Side-chain replacements in a minibinder against a Lactobacillaceae eL8/eL30/eS12/Gadd45 domain protein

Target, a ribosomal protein eL8/eL30/eS12/Gadd45 domain-containing protein from Lactobacillaceae, or one domain of it: MNKKQVLDLLGLAQRARKITTGEDLVLKKIRKHQVQVVFLAADCGQTTQKKFSDKCQSYHVPLATNFTRAELSVAIGQVRSIIAVTDSGFGKKLKSLLFSE

Starting minibinder, 80 residues: SIMEQLQRQFEALITALVAVIVKYGEQETLTLEQFEEAEKHFLKVKNFHEANPGLKGKGQLENLEEFFQDALEKYKKSLQ

Co-folded model of the target and the binder:
């Protein structure tokens, strides 16, 4: 998996206005089946890790945990620990890079 | 500075190309006119970076090239 390529593609998704950030808004979109993949900072707190891991599993949303808060924040130009990608095109490419060999 | 102005212009070209990618993202095929639109925007980004290789965003350009190859395949599919 090419972490630089994933982060660069996440930045393009942000530029396209196809991401959602913030715990409450991301949870809302997961429940509405509007999320293609979630990025959760590897270094966020254990409570947040469990909350989003459980929610993503329940709604069958792929979850990426291989990136720090710093890496995610640089990629999208905002300090964030959780990012939901909502677009199917960006989502498909991100899932391919994250979860394929 | 001139570098900052060039960086802003490069990012604007990227944004325009991303808008085209999103516009046609749900389609399985592209018409010739739609493919030519995608090609025009892609070449603007690629050529601008080639003329200014120190600009940030080469990794984003590499991803945009993959989206452009997808557009070419959608156009080829329309010919079948």
């Amino acid at each position: 998996m090419n972490k630089k390529q994933v982060l660069d593609l996440l930045g393009l998704a942000q530029r396209a206005r196809k991401i959602t950030t913030g715990e409450d808004l991301v949870l809302k979109k997961i429940r509405k089946h509007q999320v293609q993949v979630v990025f959760l900072a590897a270094d966020c707190g254990q409570t947040t890790q469990k909350k989003f891991s459980d929610k993503c599993q329940s709604y069958h949303v792929p979850l990426a945990t291989n990136f720090t808060r710093a890496e995610l924040s640089v990629a999208i130009g905002q300090v964030r620990s959780i990012i939901a990608v909502t677009d199917s095109g960006f989502g498909k490419k991100l899932k391919s890079l994250l979860f394929s060999e | 500075s001139i570098m900052e102005q060039l960086q802003r212009q490069f990012e604007a070209l990227i944004t325009a190309l991303v808008a085209v990618i999103v516009k046609y993202g749900e389609q399985e095929t592209l018409t010739l006119e739609q493919f030519e639109e995608a090609e025009k925007h892609f070449l603007k980004v690629k050529n601008f970076h080639e003329a200014n290789p120190g600009l940030k965003g080469k990794g984003q350009l590499e991803n945009l090239e993959e989206f452009f190859q997808d557009a070419l395949e959608k156009y080829k599919k329309s010919l079948q």

The site on the target comprised a helical stretch from K4 to A16, the loop residues K18 and D87, and a second helical patch bearing S88, F90 and K93. The binder's first helix and the loop after it lay against target R15, A16, K18 and S88, while its third helix met Q5, D8, L9, L12, R15, F90 and K93. All structures and binding outcomes described here were computed, not measured. Each design made one replacement in the current lead, the best sequence up to that point, which at first was the starting minibinder.

V18->A, in the binder's first helix, brought a large predicted loss. Valine had rested against target A16, and the alanine variant could not be placed on the target reliably. With so small a partner opposite, the binder probably had to supply the bulk that filled the gap.

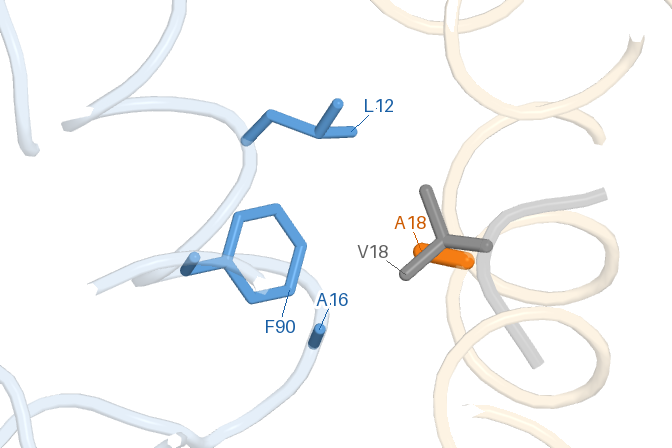
V18->A near target L12, A16 and F90, with the old side chain gray, the new one orange and target residues blue. Throughout, dashed lines are the polar contacts of just the one model drawn; only those that persist from model to model count as bonds in the text.

With F67->M in the third helix, the design ranked lower. The phenylalanine ring had touched target L9, F90 and K93; methionine kept the latter two but lost L9. A slimmer, flexible chain seemed less able to span both helical patches.

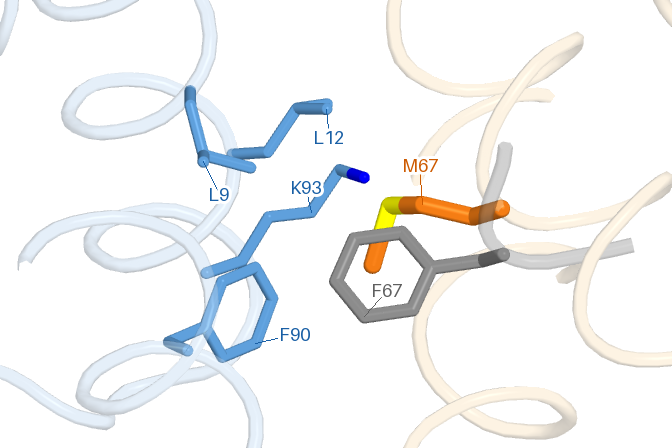
F67->M beside target L9, L12, F90 and K93.

Predicted affinity fell sharply with F67->Q. No dependable bound arrangement emerged, so the new contacts were unknown. A polar amide was probably a poor substitute for the ring on the nonpolar surface of target L9 and F90.

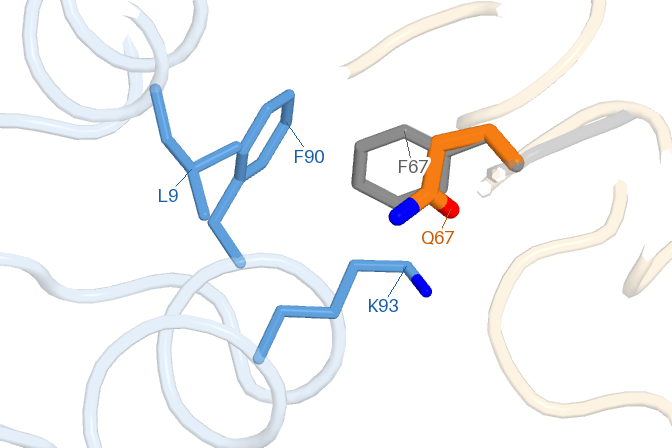
F67->Q laid onto the earlier design's pose, with target L9, F90 and K93.

Q60->R, also in the third helix, ranked far lower. Glutamine had lain against target D8 and L12 and hydrogen-bonded to R15, whereas the variant's placement was uncertain. Arginine is longer and may have crowded this spot, while also bringing a positive charge near R15.

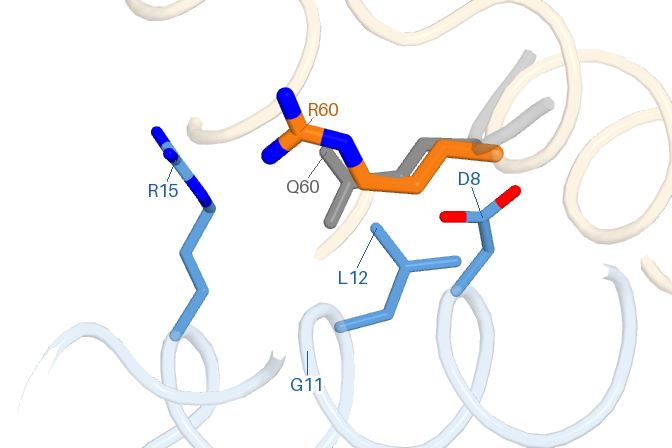
Q60->R with target D8, G11, L12 and R15.

F67->E gave a large predicted loss, and the modelled complex was unreliable. Glutamate could in principle pair with target K93, but any such attraction apparently failed to offset placing a charge where the ring had covered L9 and F90.

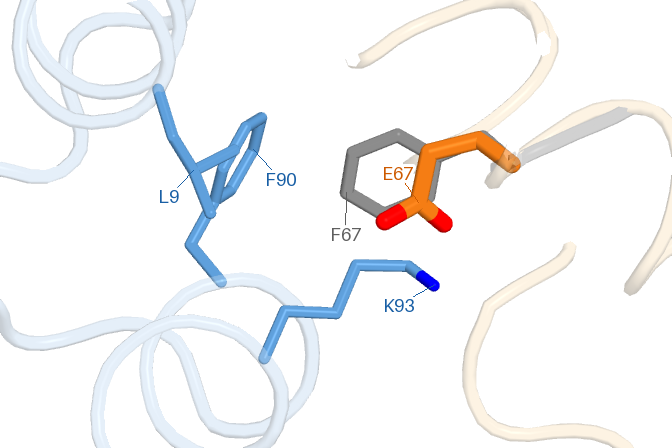
F67->E superimposed on the earlier design's pose, beside target L9, F90 and K93.

N63->Y, in the third helix, left predicted affinity about the same and was not kept. Like asparagine, tyrosine hydrogen-bonded to the backbone of target Q5 and touched L9; it gave up the other bond to Q5 and reached L12. Elsewhere, binder V22 gained contact with target A16, binder E66 exchanged its bond to Q5 for a salt bridge with K93, and binder Q60 lost its bond to R15. These changes may have cancelled out.

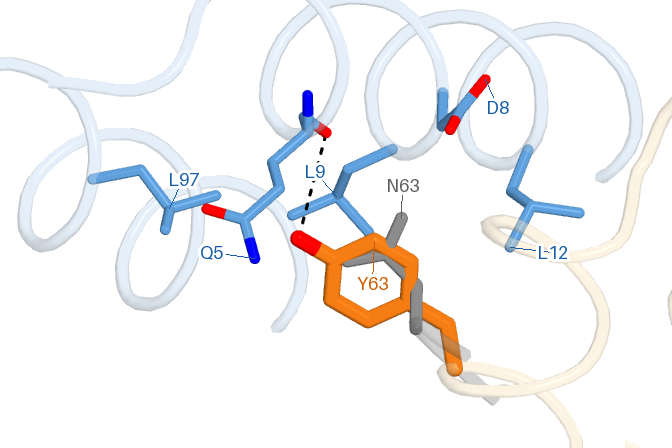
N63->Y among target Q5, D8, L9, L12 and L97.

The Q60->T design ranked far below the current lead and had no well-defined position on the target. Threonine is polar but short and branched near the backbone, so it probably could not reproduce glutamine's reach across target D8, L12 and R15.

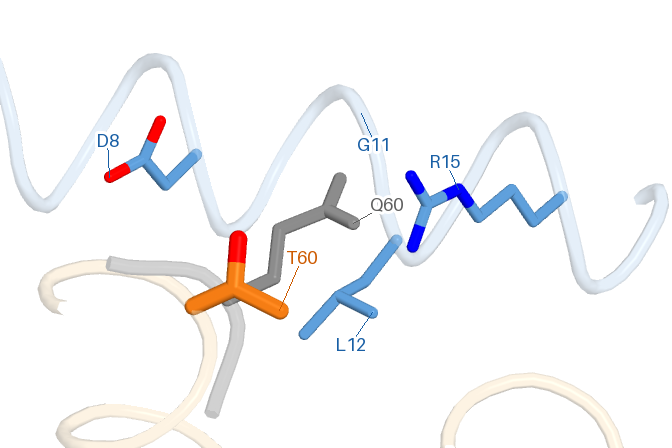
Q60->T near target D8, G11, L12 and R15.

After N63->D, predicted affinity dropped steeply. Asparagine had bonded to target Q5 and touched L9, but aspartate yielded no trustworthy complex. Since the two are nearly the same shape, the likely cause was the negative charge, set beside target D8 and the nonpolar L9 and L12.

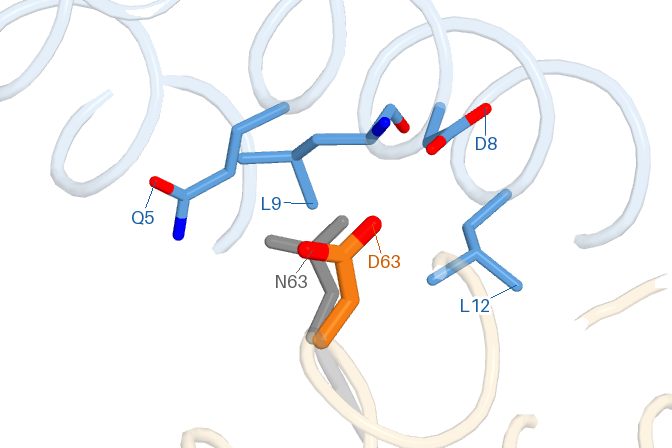
N63->D laid over the earlier design's pose, with target Q5, D8, L9 and L12.

A large predicted loss followed L64->I in the third helix. Leucine had sat against target L12, and the variant's binding mode was unresolved. The two residues are equally large and both nonpolar, which suggested that the position of the branch mattered, either for this contact or for the helix.

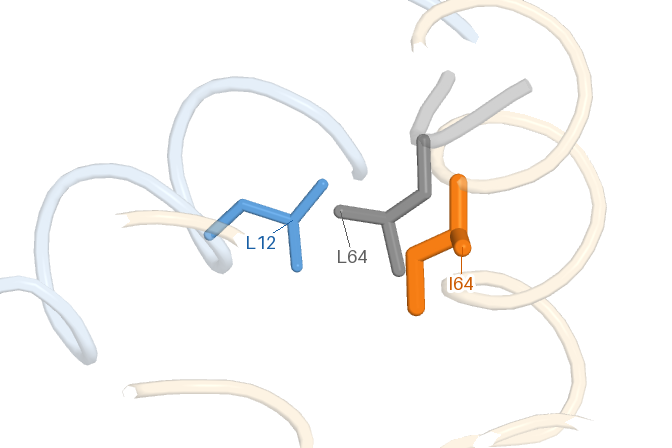
L64->I opposite target L12.

E11->Q, in the first helix, ranked lower. Glutamate had lain along target R15, with a hydrogen bond involving the backbone. Glutamine still hydrogen-bonded to R15 but no longer packed against it, and binder Q60 lost contact with target D8. Removing a negative charge near the arginine may have contributed.

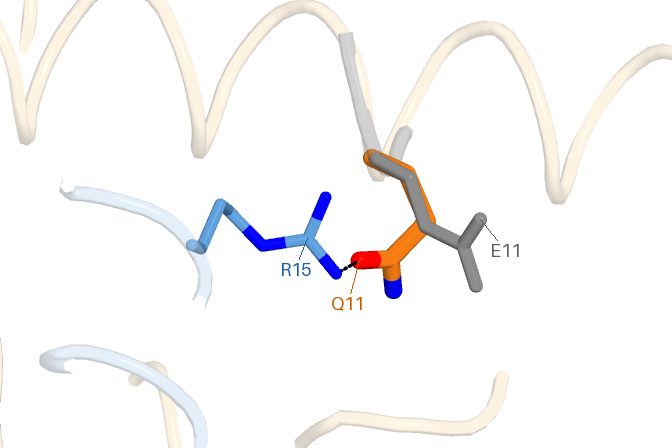
E11->Q next to target R15.

N63->L produced a large predicted gain and became the current lead. Asparagine's hydrogen bonds to target Q5 disappeared, while leucine kept the L9 contact and added D8 and L12. The bonds from binder Q60 to target R15 and from binder E66 to target Q5 were also lost. Covering the target's leucines with a compact nonpolar group appeared to outweigh these polar contacts, a trade that the bulkier tyrosine had not turned to advantage.

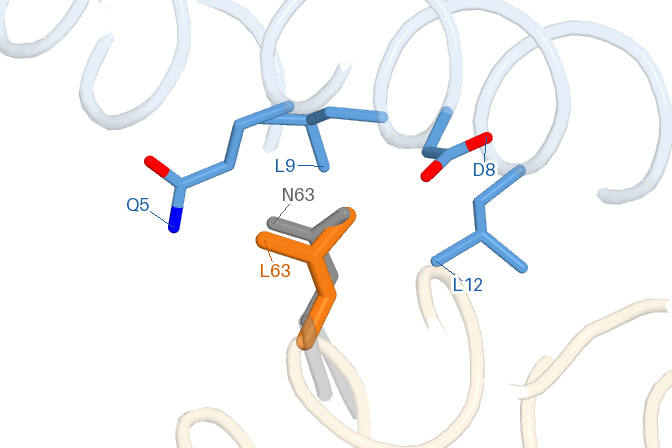
N63->L among target Q5, D8, L9 and L12.

On this new background, L64->V lowered predicted affinity greatly. Valine only grazed target L12, where leucine had packed, and binder V22 lost its contact with target K18. Together with the isoleucine result, this suggested that side chains branching close to the backbone could not meet L12 as leucine did.

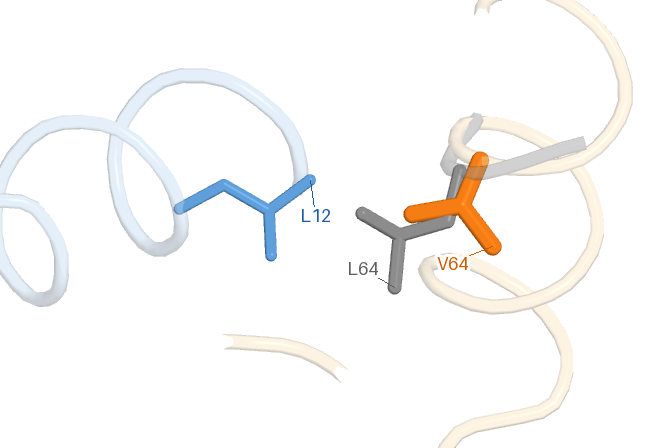
L64->V opposite target L12.

I14->D, in the first helix, ranked far lower. In the current lead, isoleucine had only brushed target L12 and R15, yet the aspartate variant could not be positioned with confidence. Such light contacts did not explain the size of the loss; a charge here may have been costly to bury or may have disturbed the binder's fold.

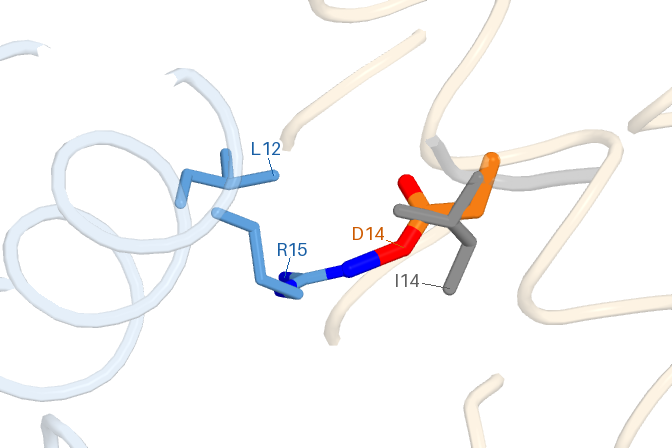
I14->D near target L12 and R15.

F67->M, now made alongside binder L63, ranked about level with the current lead and was not adopted. Methionine retained target K93 but lost L9 and F90, while binder V22 shifted from target K18 to F90. The same replacement had been a predicted loss earlier, so coverage of L9 by binder L63 and of F90 by binder V22 may have made the ring less necessary.

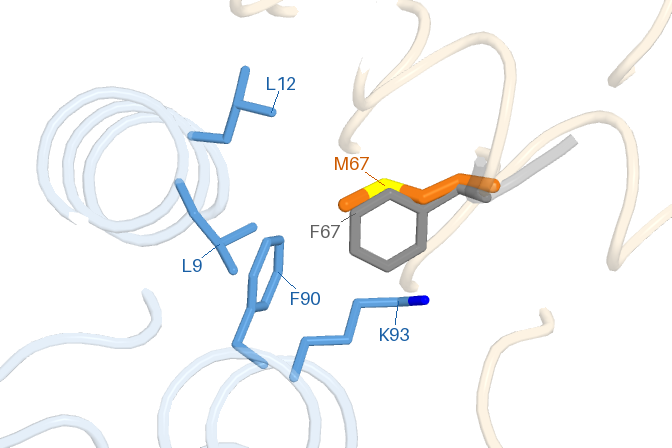
F67->M with target L9, L12, F90 and K93.

Predicted affinity rose with A38->N, in the binder's second helix, and this replacement was carried forward with L63. Neither alanine nor asparagine made a lasting contact with the target, although binder V18 newly touched target R15. Any effect was presumably indirect, and the contacts did not reveal how it arose.

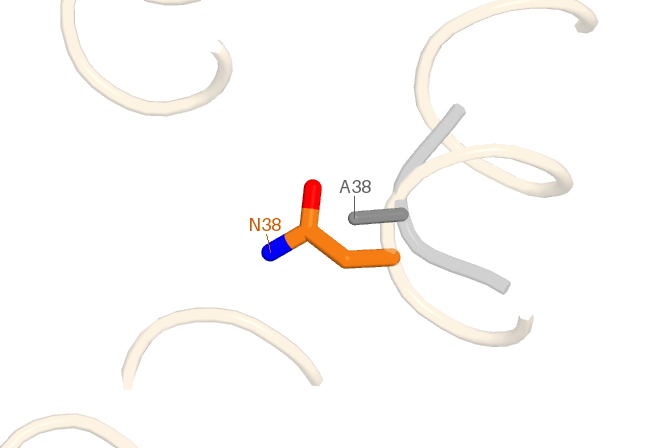
A38->N, with no target residue close enough to be drawn.

G59->R, in the third helix, caused a large predicted loss. Glycine had scarcely reached target K4 and D8, whereas arginine lay against D8 and formed a salt bridge with it. However, binder Q60 lost both its packing against D8 and the hydrogen bond it now made to that residue's backbone, and binder V18 lost target R15. The new charge pair seemed to displace more valuable contacts.

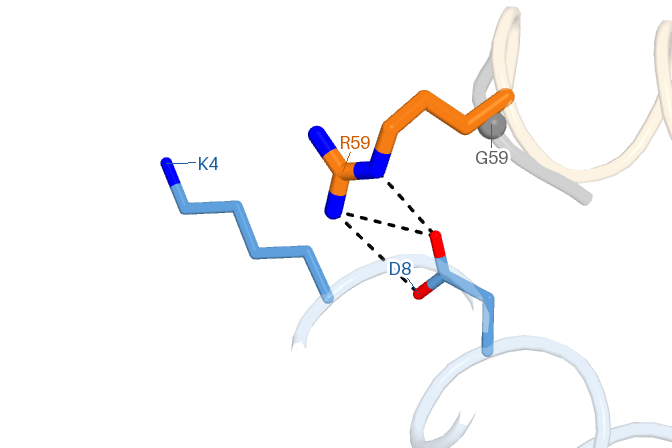
G59->R beside target K4 and D8.

With Q60->I, the design ranked far lower. Isoleucine preserved the contacts with target D8 and L12, but its side chain could not hydrogen-bond to the D8 backbone. Target R15 also lost a hydrogen bond from binder T15 and its contact with binder V18. Taken with arginine and threonine, this pointed to a need for both glutamine's length and its neutral amide.

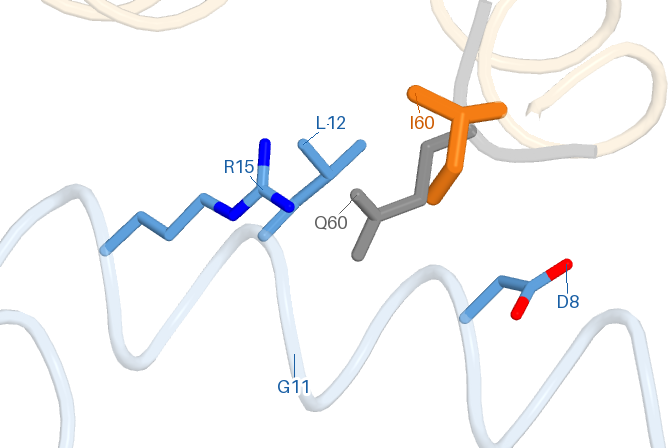
Q60->I among target D8, G11, L12 and R15.

Predicted affinity fell heavily with G59->Q. Glycine had sat at the fringe of target K4 and D8, and the glutamine variant gave no convincing bound structure. Since neutral and charged side chains both fared badly, lack of room was a plausible cause.

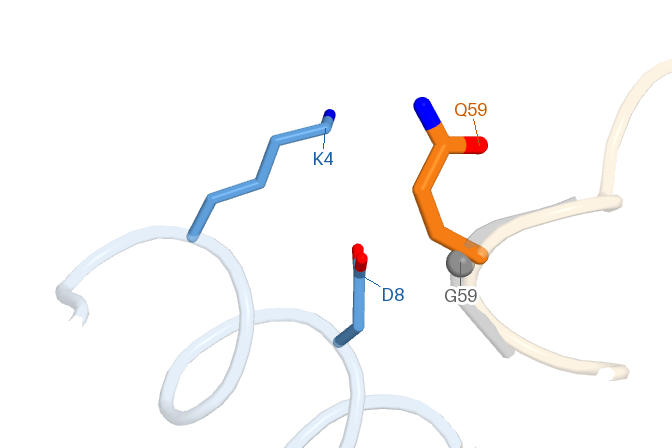
G59->Q near target K4 and D8.

The best design overall carried N63->L/A38->N and ranked far higher than the start, with a confidently predicted interface. Its sequence was: SIMEQLQRQFEALITALVAVIVKYGEQETLTLEQFEENEKHFLKVKNFHEANPGLKGKGQLELLEEFFQDALEKYKKSLQ

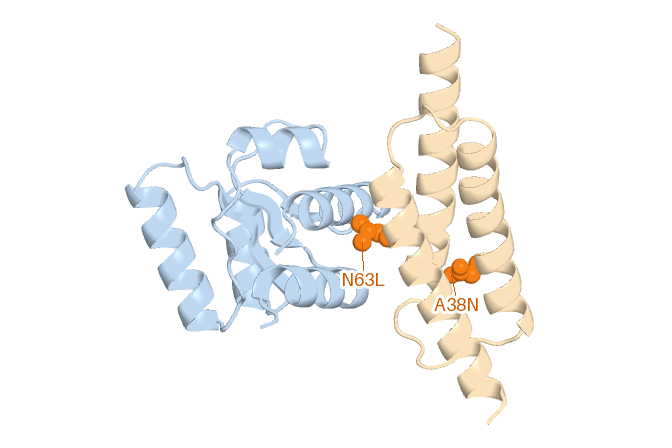
The whole final complex, with the target pale blue, the binder pale orange and the changed side chains, N38 and L63, as orange spheres.

The predictions favored a binder that covered target L9, L12 and F90 with nonpolar side chains from its third helix: leucine at 63, leucine rather than isoleucine or valine at 64, and phenylalanine at 67, where methionine was tolerated only with L63 present. Beside this patch they favored glutamine at binder position 60, bonded to the backbone of target D8, and glycine at 59. In the first helix, E11, I14 and V18 were each preferred to the alternative tried, facing target R15 and A16. Asparagine was favored at 38, away from the interface. The final model also paired binder T15, V22, E26 and D70 with target R15, K18, S88 and K93 respectively, though these positions were never varied.

The predictions argued against acidic residues at binder positions 14, 63 and 67, a polar amide at 67, shorter side chains at 18 and 64, and long ones at 59. They also disfavored pursuing a salt bridge with target D8 at the expense of the contacts made by binder Q60.